Student: The target is a PemK/MazF family toxin of a type II toxin-antitoxin system from Actinomycetota: MIRAGSVVWVDLGAPAGTEQGGRRPGLVISSADHLDVTRLVTVLPCTTRDRGWPNHVALRGAGTPVPTLAMTEQPRTISRERIRGVIGDVSPECMADVMAWVSRWLAGPATRRF

The starting design is a 65-residue minibinder: SERERLRRRARRLARRVRRSEGARDPKGRILIRMFEDIDTELAASAGVVESARAFLDELEAIINA

A model of the two together, with the target as the first chain:
């Protein structure tokens, strides 16, 4: 079962959904309500490249085979059919750190009109 | 079709944000990406139409707030 904090293998390439390079870990940030009523999921793509940026949060508790970071500034919304498997779940403390950054990006001052 | 209308709506909302004062803010960049993602998923599958409509409504409410 996938929930907020789940680390999944996700296919982010072209809609064809191949193994050749579109597959990478993603951290699920969708709420339980969103997952219950939609066939979509919002994930943060993950990278193994550590540039030392605090908004790339190291996954803790998920059991990834190599050190892995969620890129909190790059949420993607995709069909759940692009999920290829579940790796594990991050600790609640890790998830709180991730969501603080996501909130910073999305809940910032609404002083600019779109 | 509804799918094609929603695709045009997603692209229109992305253009609206791109042309706005907020386009360069992190929030604006994320919104543009989410609209583009929805357009892409609608291109790939008719099965996401109801979900995409609901999500576009939520995102549009955010940009109108």
């Amino acid at each position: 079962m996938i929930r907020a904090g789940s680390v999944v293998w996700v296919d982010l390439g072209a809609p064809a959904g191949t193994e050749q390079g579109g597959r990478r870990p993603g951290l699920v940030i969708s709420s339980a309500d969103h997952l219950d009523v939609t066939r979509l999921v919002t994930v943060l793509p993950c990278t193994t490249r550590d540039r030392g940026w605090p908004n790339h949060v190291a996954l803790r508790g998920a059991g990834t085979p190599v050190p892995t970071l969620a890129m909190t500034e790059q949420p993607r919304t995709i069909s759940r059919e692009r999920i290829r498997g579940v790796i594990g779940d991050v600790s609640p403390e890790c998830m709180a750190d991730v969501m603080a950054w996501v909130s910073r990006w999305l809940a910032g001052p609404a002083t600019r009109r779109f | 079709s509804e799918r094609e209308r929603l695709r045009r709506r997603a692209r229109r909302l992305a253009r609206r944000v791109r042309r706005s004062e907020g386009a360069r803010d992190p929030k604006g960049r994320i919104l543009i990406r989410m609209f583009e993602d929805i357009d892409t998923e609608l291109a790939a599958s008719a099965g996401v139409v109801e979900s995409a409509r609901a999500f576009l409504d939520e995102l549009e409410a955010i940009i109108n707030a």

What is the site like?

Tutor: It includes the target's Thr38 to Leu40, Gln74 to Ser79, Arg82, and a C-terminal stretch with Trp105, Leu106 and Phe114, mixing arginines with hydrophobic side chains. All structures and outcomes here are computed, with no binding measured.

Student: What does Lys27Phe/Met34Leu/Ser51Asp do to the binder?

Tutor: This candidate ranks far higher and becomes the running best. The start has no reliable placement. Now, in the binder's second helix, Phe27 meets target Leu106 and Phe114, and Leu34 lies against target Arg76. In the third, Asp51 contacts target Thr38 and Leu40 and hydrogen-bonds to the Arg39 backbone. Any of these mutations could be responsible.

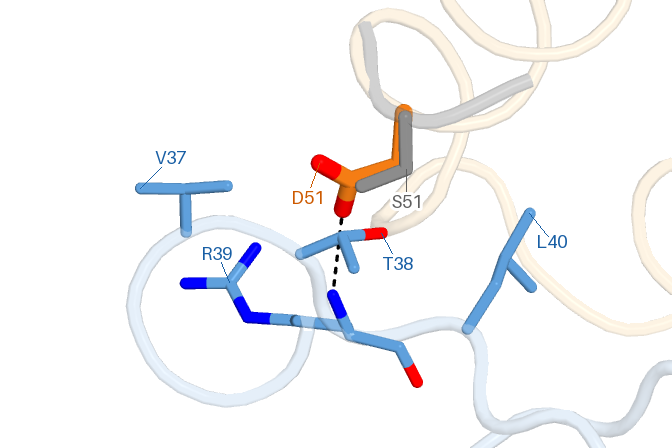
Ser51Asp beside target Val37 to Leu40, with the old side chain gray, the new one orange and target residues blue. Throughout, dashed lines are the polar contacts of just the one model drawn; the discussion ignores those that don't recur across predictions.

Student: And Ile30Leu/Leu31Met/Glu41Asp, all in the second helix?

Tutor: It is far less likely to bind, by the model, and has no dependable pose. In the running best, Ile30 touches target Pro75 and Trp105, and Leu31 touches target Phe114. Glu41 forms a salt bridge with target Arg82 and a hydrogen bond to the Ser79 backbone. The shorter aspartate may not reach both.

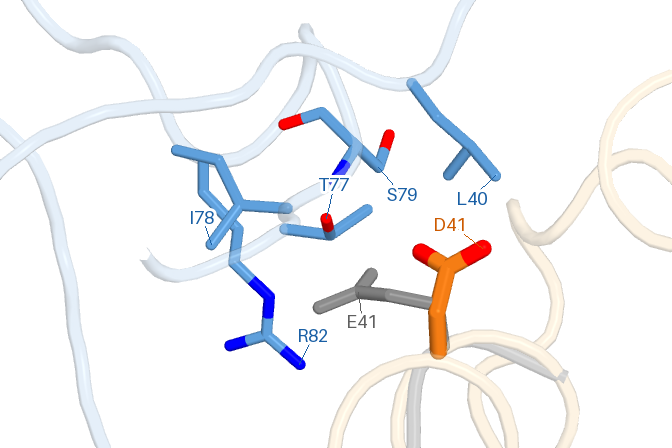
Glu41Asp laid onto the earlier pose, near target Leu40, Ser79 and Arg82.

Student: What about Arg33Asn/Glu41Trp/Ala52Val?

Tutor: It ranks far worse, with its placement uncertain. Tryptophan cannot supply Glu41's salt bridge. However, the candidate also replaces Arg33, which lies along target Gln74 and Arg76, and Ala52, which grazes target Leu40, so the cause is unresolved.

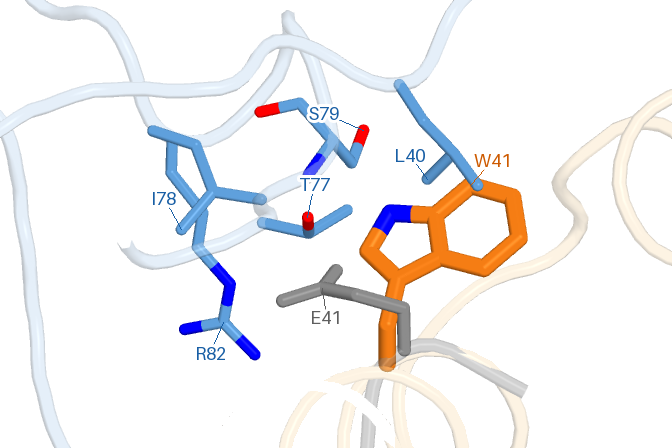
Glu41Trp laid onto the earlier pose, near target Leu40, Ser79 and Arg82.

Student: How does Arg16Glu/Leu31Phe/Ala44Arg fare?

Tutor: It is computed to be strongly unfavorable. Binder position 16 still brushes target Phe114, but position 31 switches from Phe114 to Leu106. Arg44 brings positive charge against target Arg82, which alanine only skims, and may repel it. Despite some new contacts, binder Gly22 loses its backbone hydrogen bond to target Arg113, and binder Pro26 leaves target Trp105.

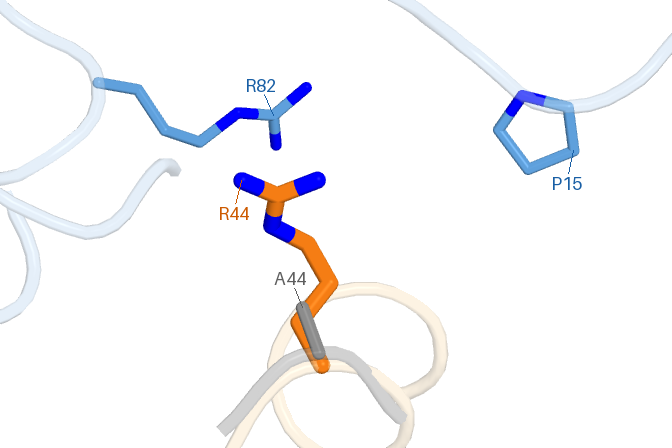
Ala44Arg with target Pro15 and Arg82.

Student: What happens with Ile30Lys?

Tutor: It is predicted to destabilize the complex greatly, and no convincing pose remains. Isoleucine fits against target Pro75 and Trp105, so a charge on that nonpolar patch is probably costly.

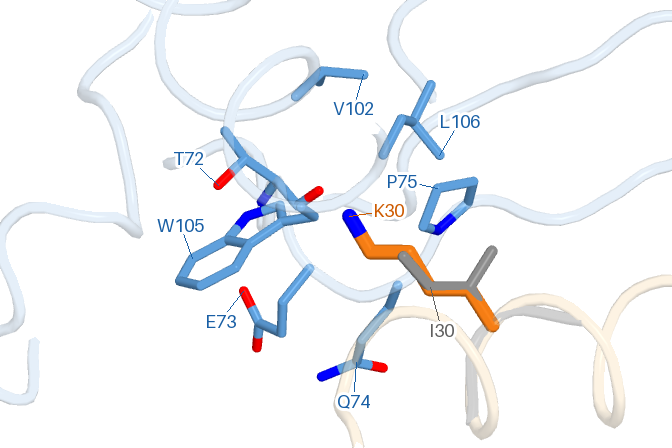
Ile30Lys laid onto the earlier pose, near target Pro75, Trp105 and Leu106.

Student: And Arg16Asn/Leu34Phe/Glu58His?

Tutor: That ranks far lower. Binder position 16 loses its faint touch on target Phe114, and position 58 has no lasting contact either way. Phe34 keeps leucine's contact with target Arg76 and adds Thr42, Pro75 and Thr77, while target Leu40 trades binder Glu41 for Phe55. A wider set of contacts need not make a better design.

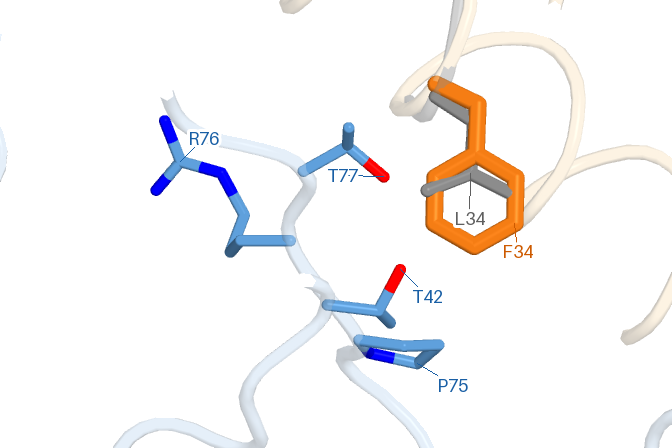
Leu34Phe with target Thr42, Pro75, Arg76 and Thr77.

Student: What comes of Ile30Asn/Asp37Thr/Glu41Ile?

Tutor: The model finds it much less likely to bind and cannot place it reliably. Binder Asp37 normally makes a salt bridge with target Arg76 and a hydrogen bond to the Thr77 backbone. This candidate removes both acids facing that strand and makes position 30 polar, each a plausible cost.

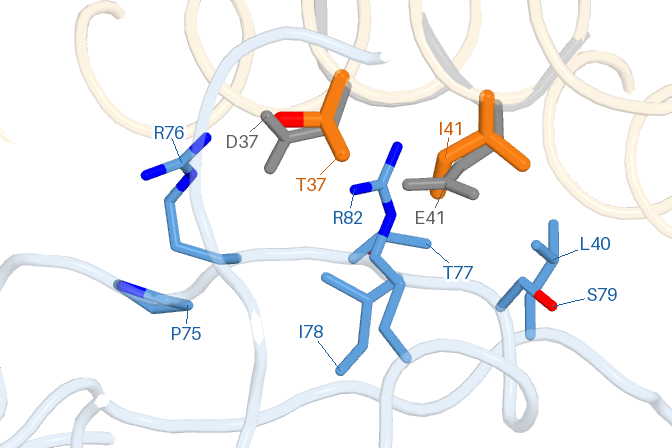
Glu41Ile and Asp37Thr laid onto the earlier pose, near target Arg76, Thr77, Ser79 and Arg82.

Student: What about Glu21Arg, in the loop after the binder's first helix?

Tutor: It ranks far worse. Glutamate only brushes target Arg113, and arginine keeps no stable contact. The pose shifts: binder Val17 and Ser20 leave target Phe114, and Gly22 loses its bond to Arg113. Charge repulsion may be pushing the target's tail away.

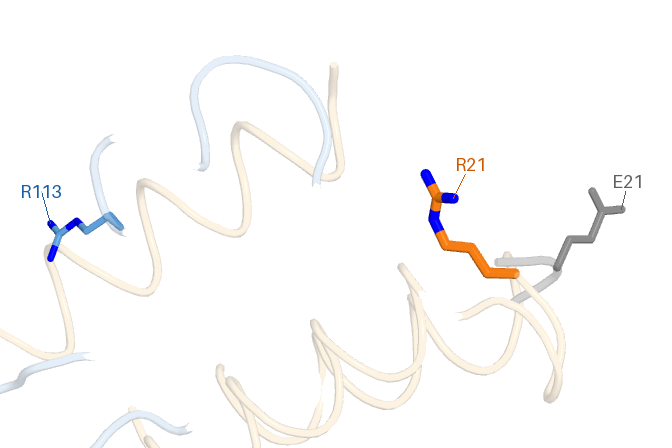
Glu21Arg with target Arg113.

Student: And Asp51Trp?

Tutor: It is computed to be highly unfavorable, leaving no trustworthy pose. The small aspartate sits by target Thr38 and Leu40 and accepts a hydrogen bond from the Arg39 backbone. Tryptophan's ring cannot take over that role and may be too bulky.

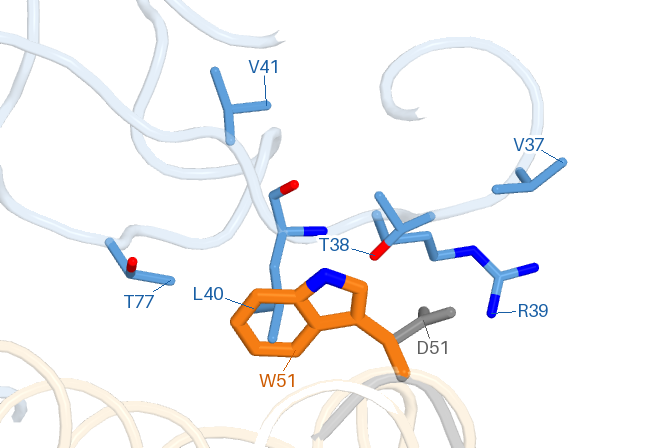
Asp51Trp laid onto the earlier pose, near target Thr38, Arg39 and Leu40.

Student: How does Ile63Val do, near the binder's C-terminus?

Tutor: It ranks far lower. Isoleucine rests against target Phe114, whereas valine, one carbon smaller, hardly reaches it. Looser packing may contribute, though the contacts alone don't explain so large a drop.

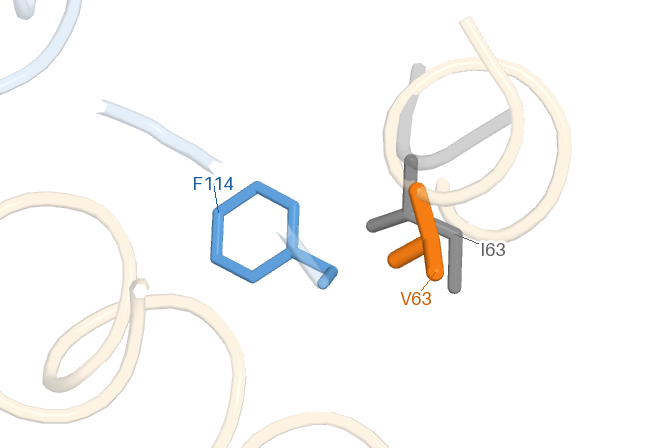
Ile63Val with target Phe114.

Student: What of Phe27Ser/Gly28Tyr/Gly47Tyr?

Tutor: Heavy destabilization of the complex is predicted, with no settled pose. Serine removes the ring that meets target Leu106 and Phe114. Binder Gly28 skims target Phe114, and Gly47, in a loop, hydrogen-bonds through its backbone to target Arg39. Tyrosines may crowd both spots.

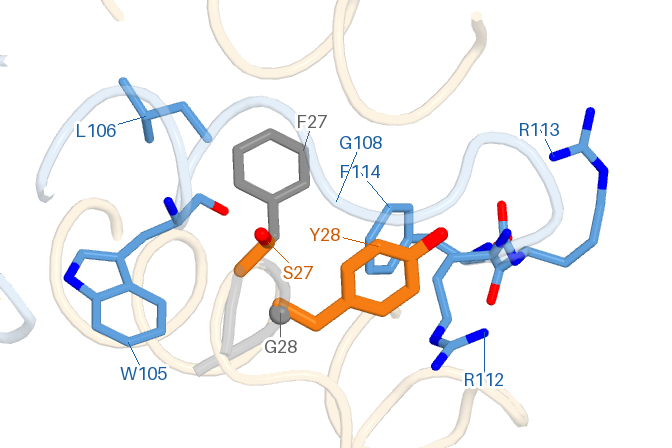
Phe27Ser and Gly28Tyr laid onto the earlier pose, near target Trp105, Leu106 and Phe114.

Student: And Arg33Gln/Ala44Pro/Glu58Ala?

Tutor: This ranks much worse, and its position on the target is unclear. Glutamine removes a like charge beside target Arg76, but may also sacrifice Arg33's packing there. Proline at 44 could distort the binder's second helix, while Glu58 has no regular target contact to lose.

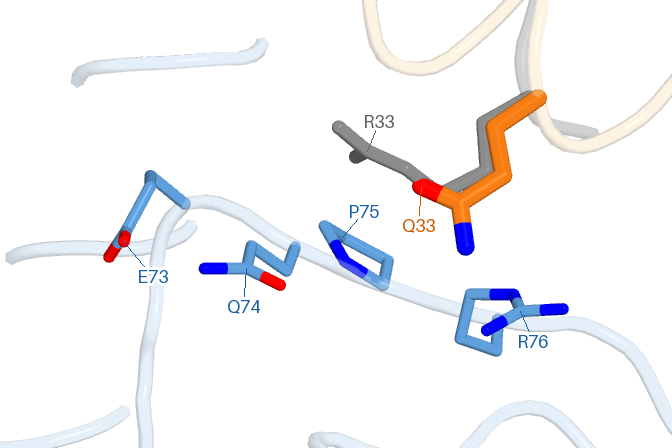
Arg33Gln laid onto the earlier pose, near target Gln74 and Arg76.

Student: What does Val17Ile/Phe27Val/Asp37Tyr give?

Tutor: A candidate far less likely to bind, by the model, and without a credible pose. It alters two binder contacts with target Phe114, at 17 and 27, and removes the acid paired with target Arg76. Their effects cannot be separated.

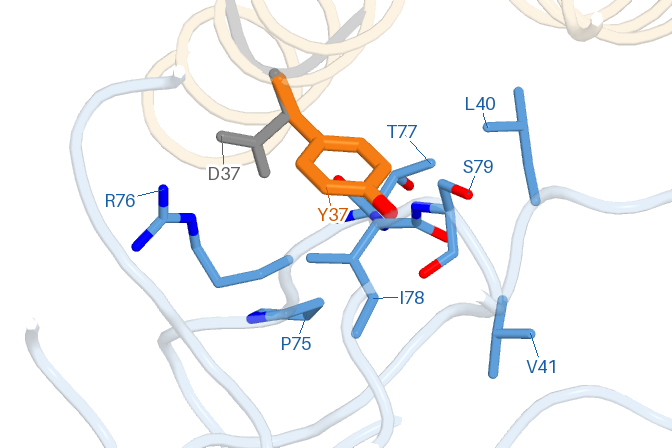
Asp37Tyr laid onto the earlier pose, near target Arg76 and Thr77.

Student: What about Asp25Thr, just before the second helix?

Tutor: It ranks higher and becomes the running best. Aspartate forms a salt bridge with target Arg112, whereas threonine just grazes target Pro109. That exchange doesn't explain the gain, but it suggests this salt bridge is dispensable.

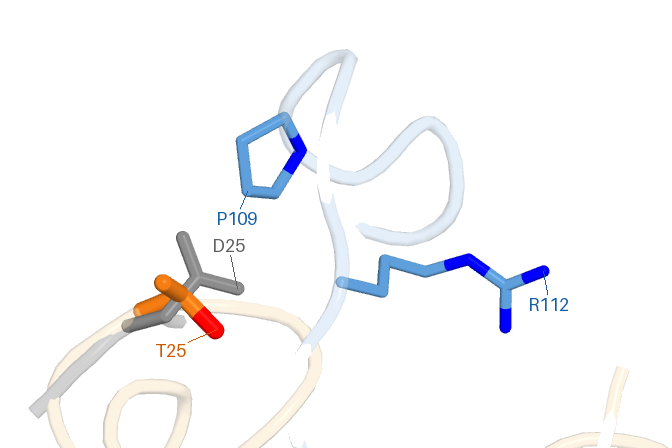
Asp25Thr with target Pro109 and Arg112.

Student: And Gly22Asp/Arg33Ser/Phe55Asp on that background?

Tutor: It is computed to be very unfavorable, with no firm placement. Aspartate at 22 may strain the loop that bonds to target Arg113, and serine shortens the side chain along target Gln74 and Arg76. Binder Phe55, which contacts target Thr77, gives way to a charge. All could contribute.

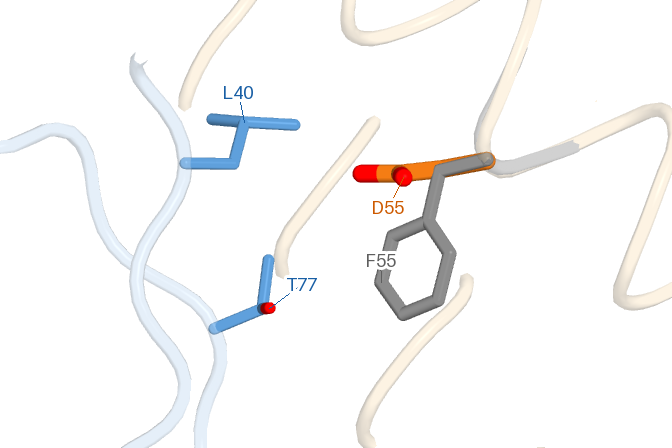
Phe55Asp laid onto the earlier pose, near target Leu40 and Thr77.

Student: How about Phe27Leu/Arg33Gln/Phe55Leu?

Tutor: It ranks far lower, and the pose is again uncertain. Leucines stay hydrophobic but may not fill the space the rings occupy by target Leu106, Phe114 and Thr77. Arg33 changes too, so this doesn't establish that either ring is essential.

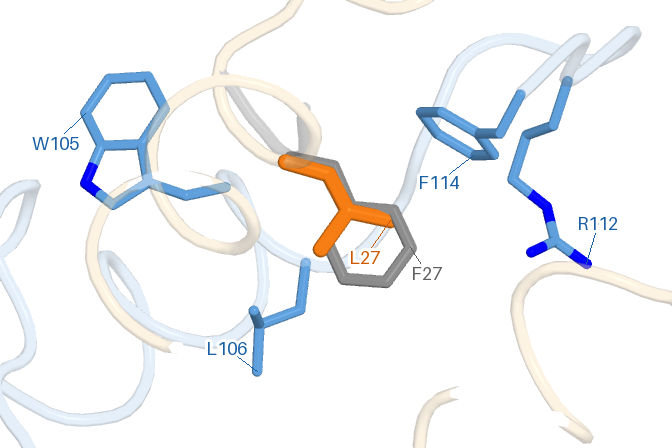
Phe27Leu laid onto the earlier pose, near target Trp105, Leu106 and Phe114.

Student: Which design is best overall?

Tutor: The one carrying Asp25Thr/Lys27Phe/Met34Leu/Ser51Asp, which ranks far above the start and has a confidently predicted interface: SERERLRRRARRLARRVRRSEGARTPFGRILIRLFEDIDTELAASAGVVEDARAFLDELEAIINA

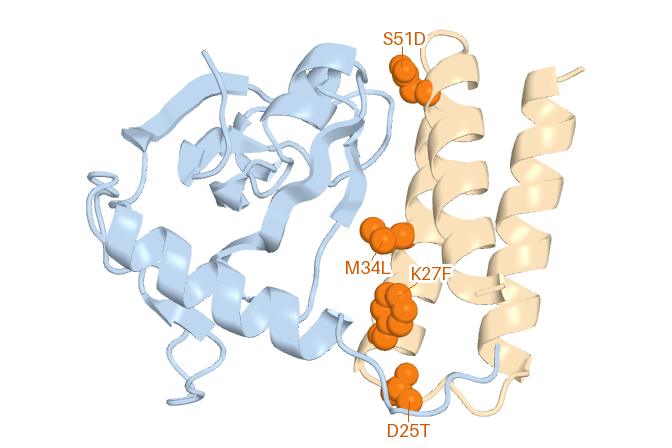
The final complex, with the target pale blue, the binder pale orange and side chains that differ from the start as orange spheres.

Student: So what does this target want from a binder?

Tutor: The predictions favor hydrophobic side chains around the target's C-terminal stretch: binder Val17, Phe27, Leu31 and Ile63 against Phe114, Pro26 against Trp105, and Ile30 against Pro75 and Leu106. Binder Gly22 adds a backbone bond to target Arg113.

They also favor acids that pair with an arginine while hydrogen-bonding to the target's backbone. In the final design, binder Asp37, Glu41 and Asp51 pair with target Arg76, Arg82 and Arg39, respectively. Binder Leu34 and Phe55 add nonpolar contact with target Arg76 and Thr77, and threonine is preferred to aspartate at binder position 25.

The clearest things to avoid, from single mutations, are lysine at 30, arginine at 21, tryptophan at 51 and valine at 63. Replacing Phe27, Arg33, Asp37, Glu41 or Phe55 also looks risky, though that evidence comes only from combined mutations.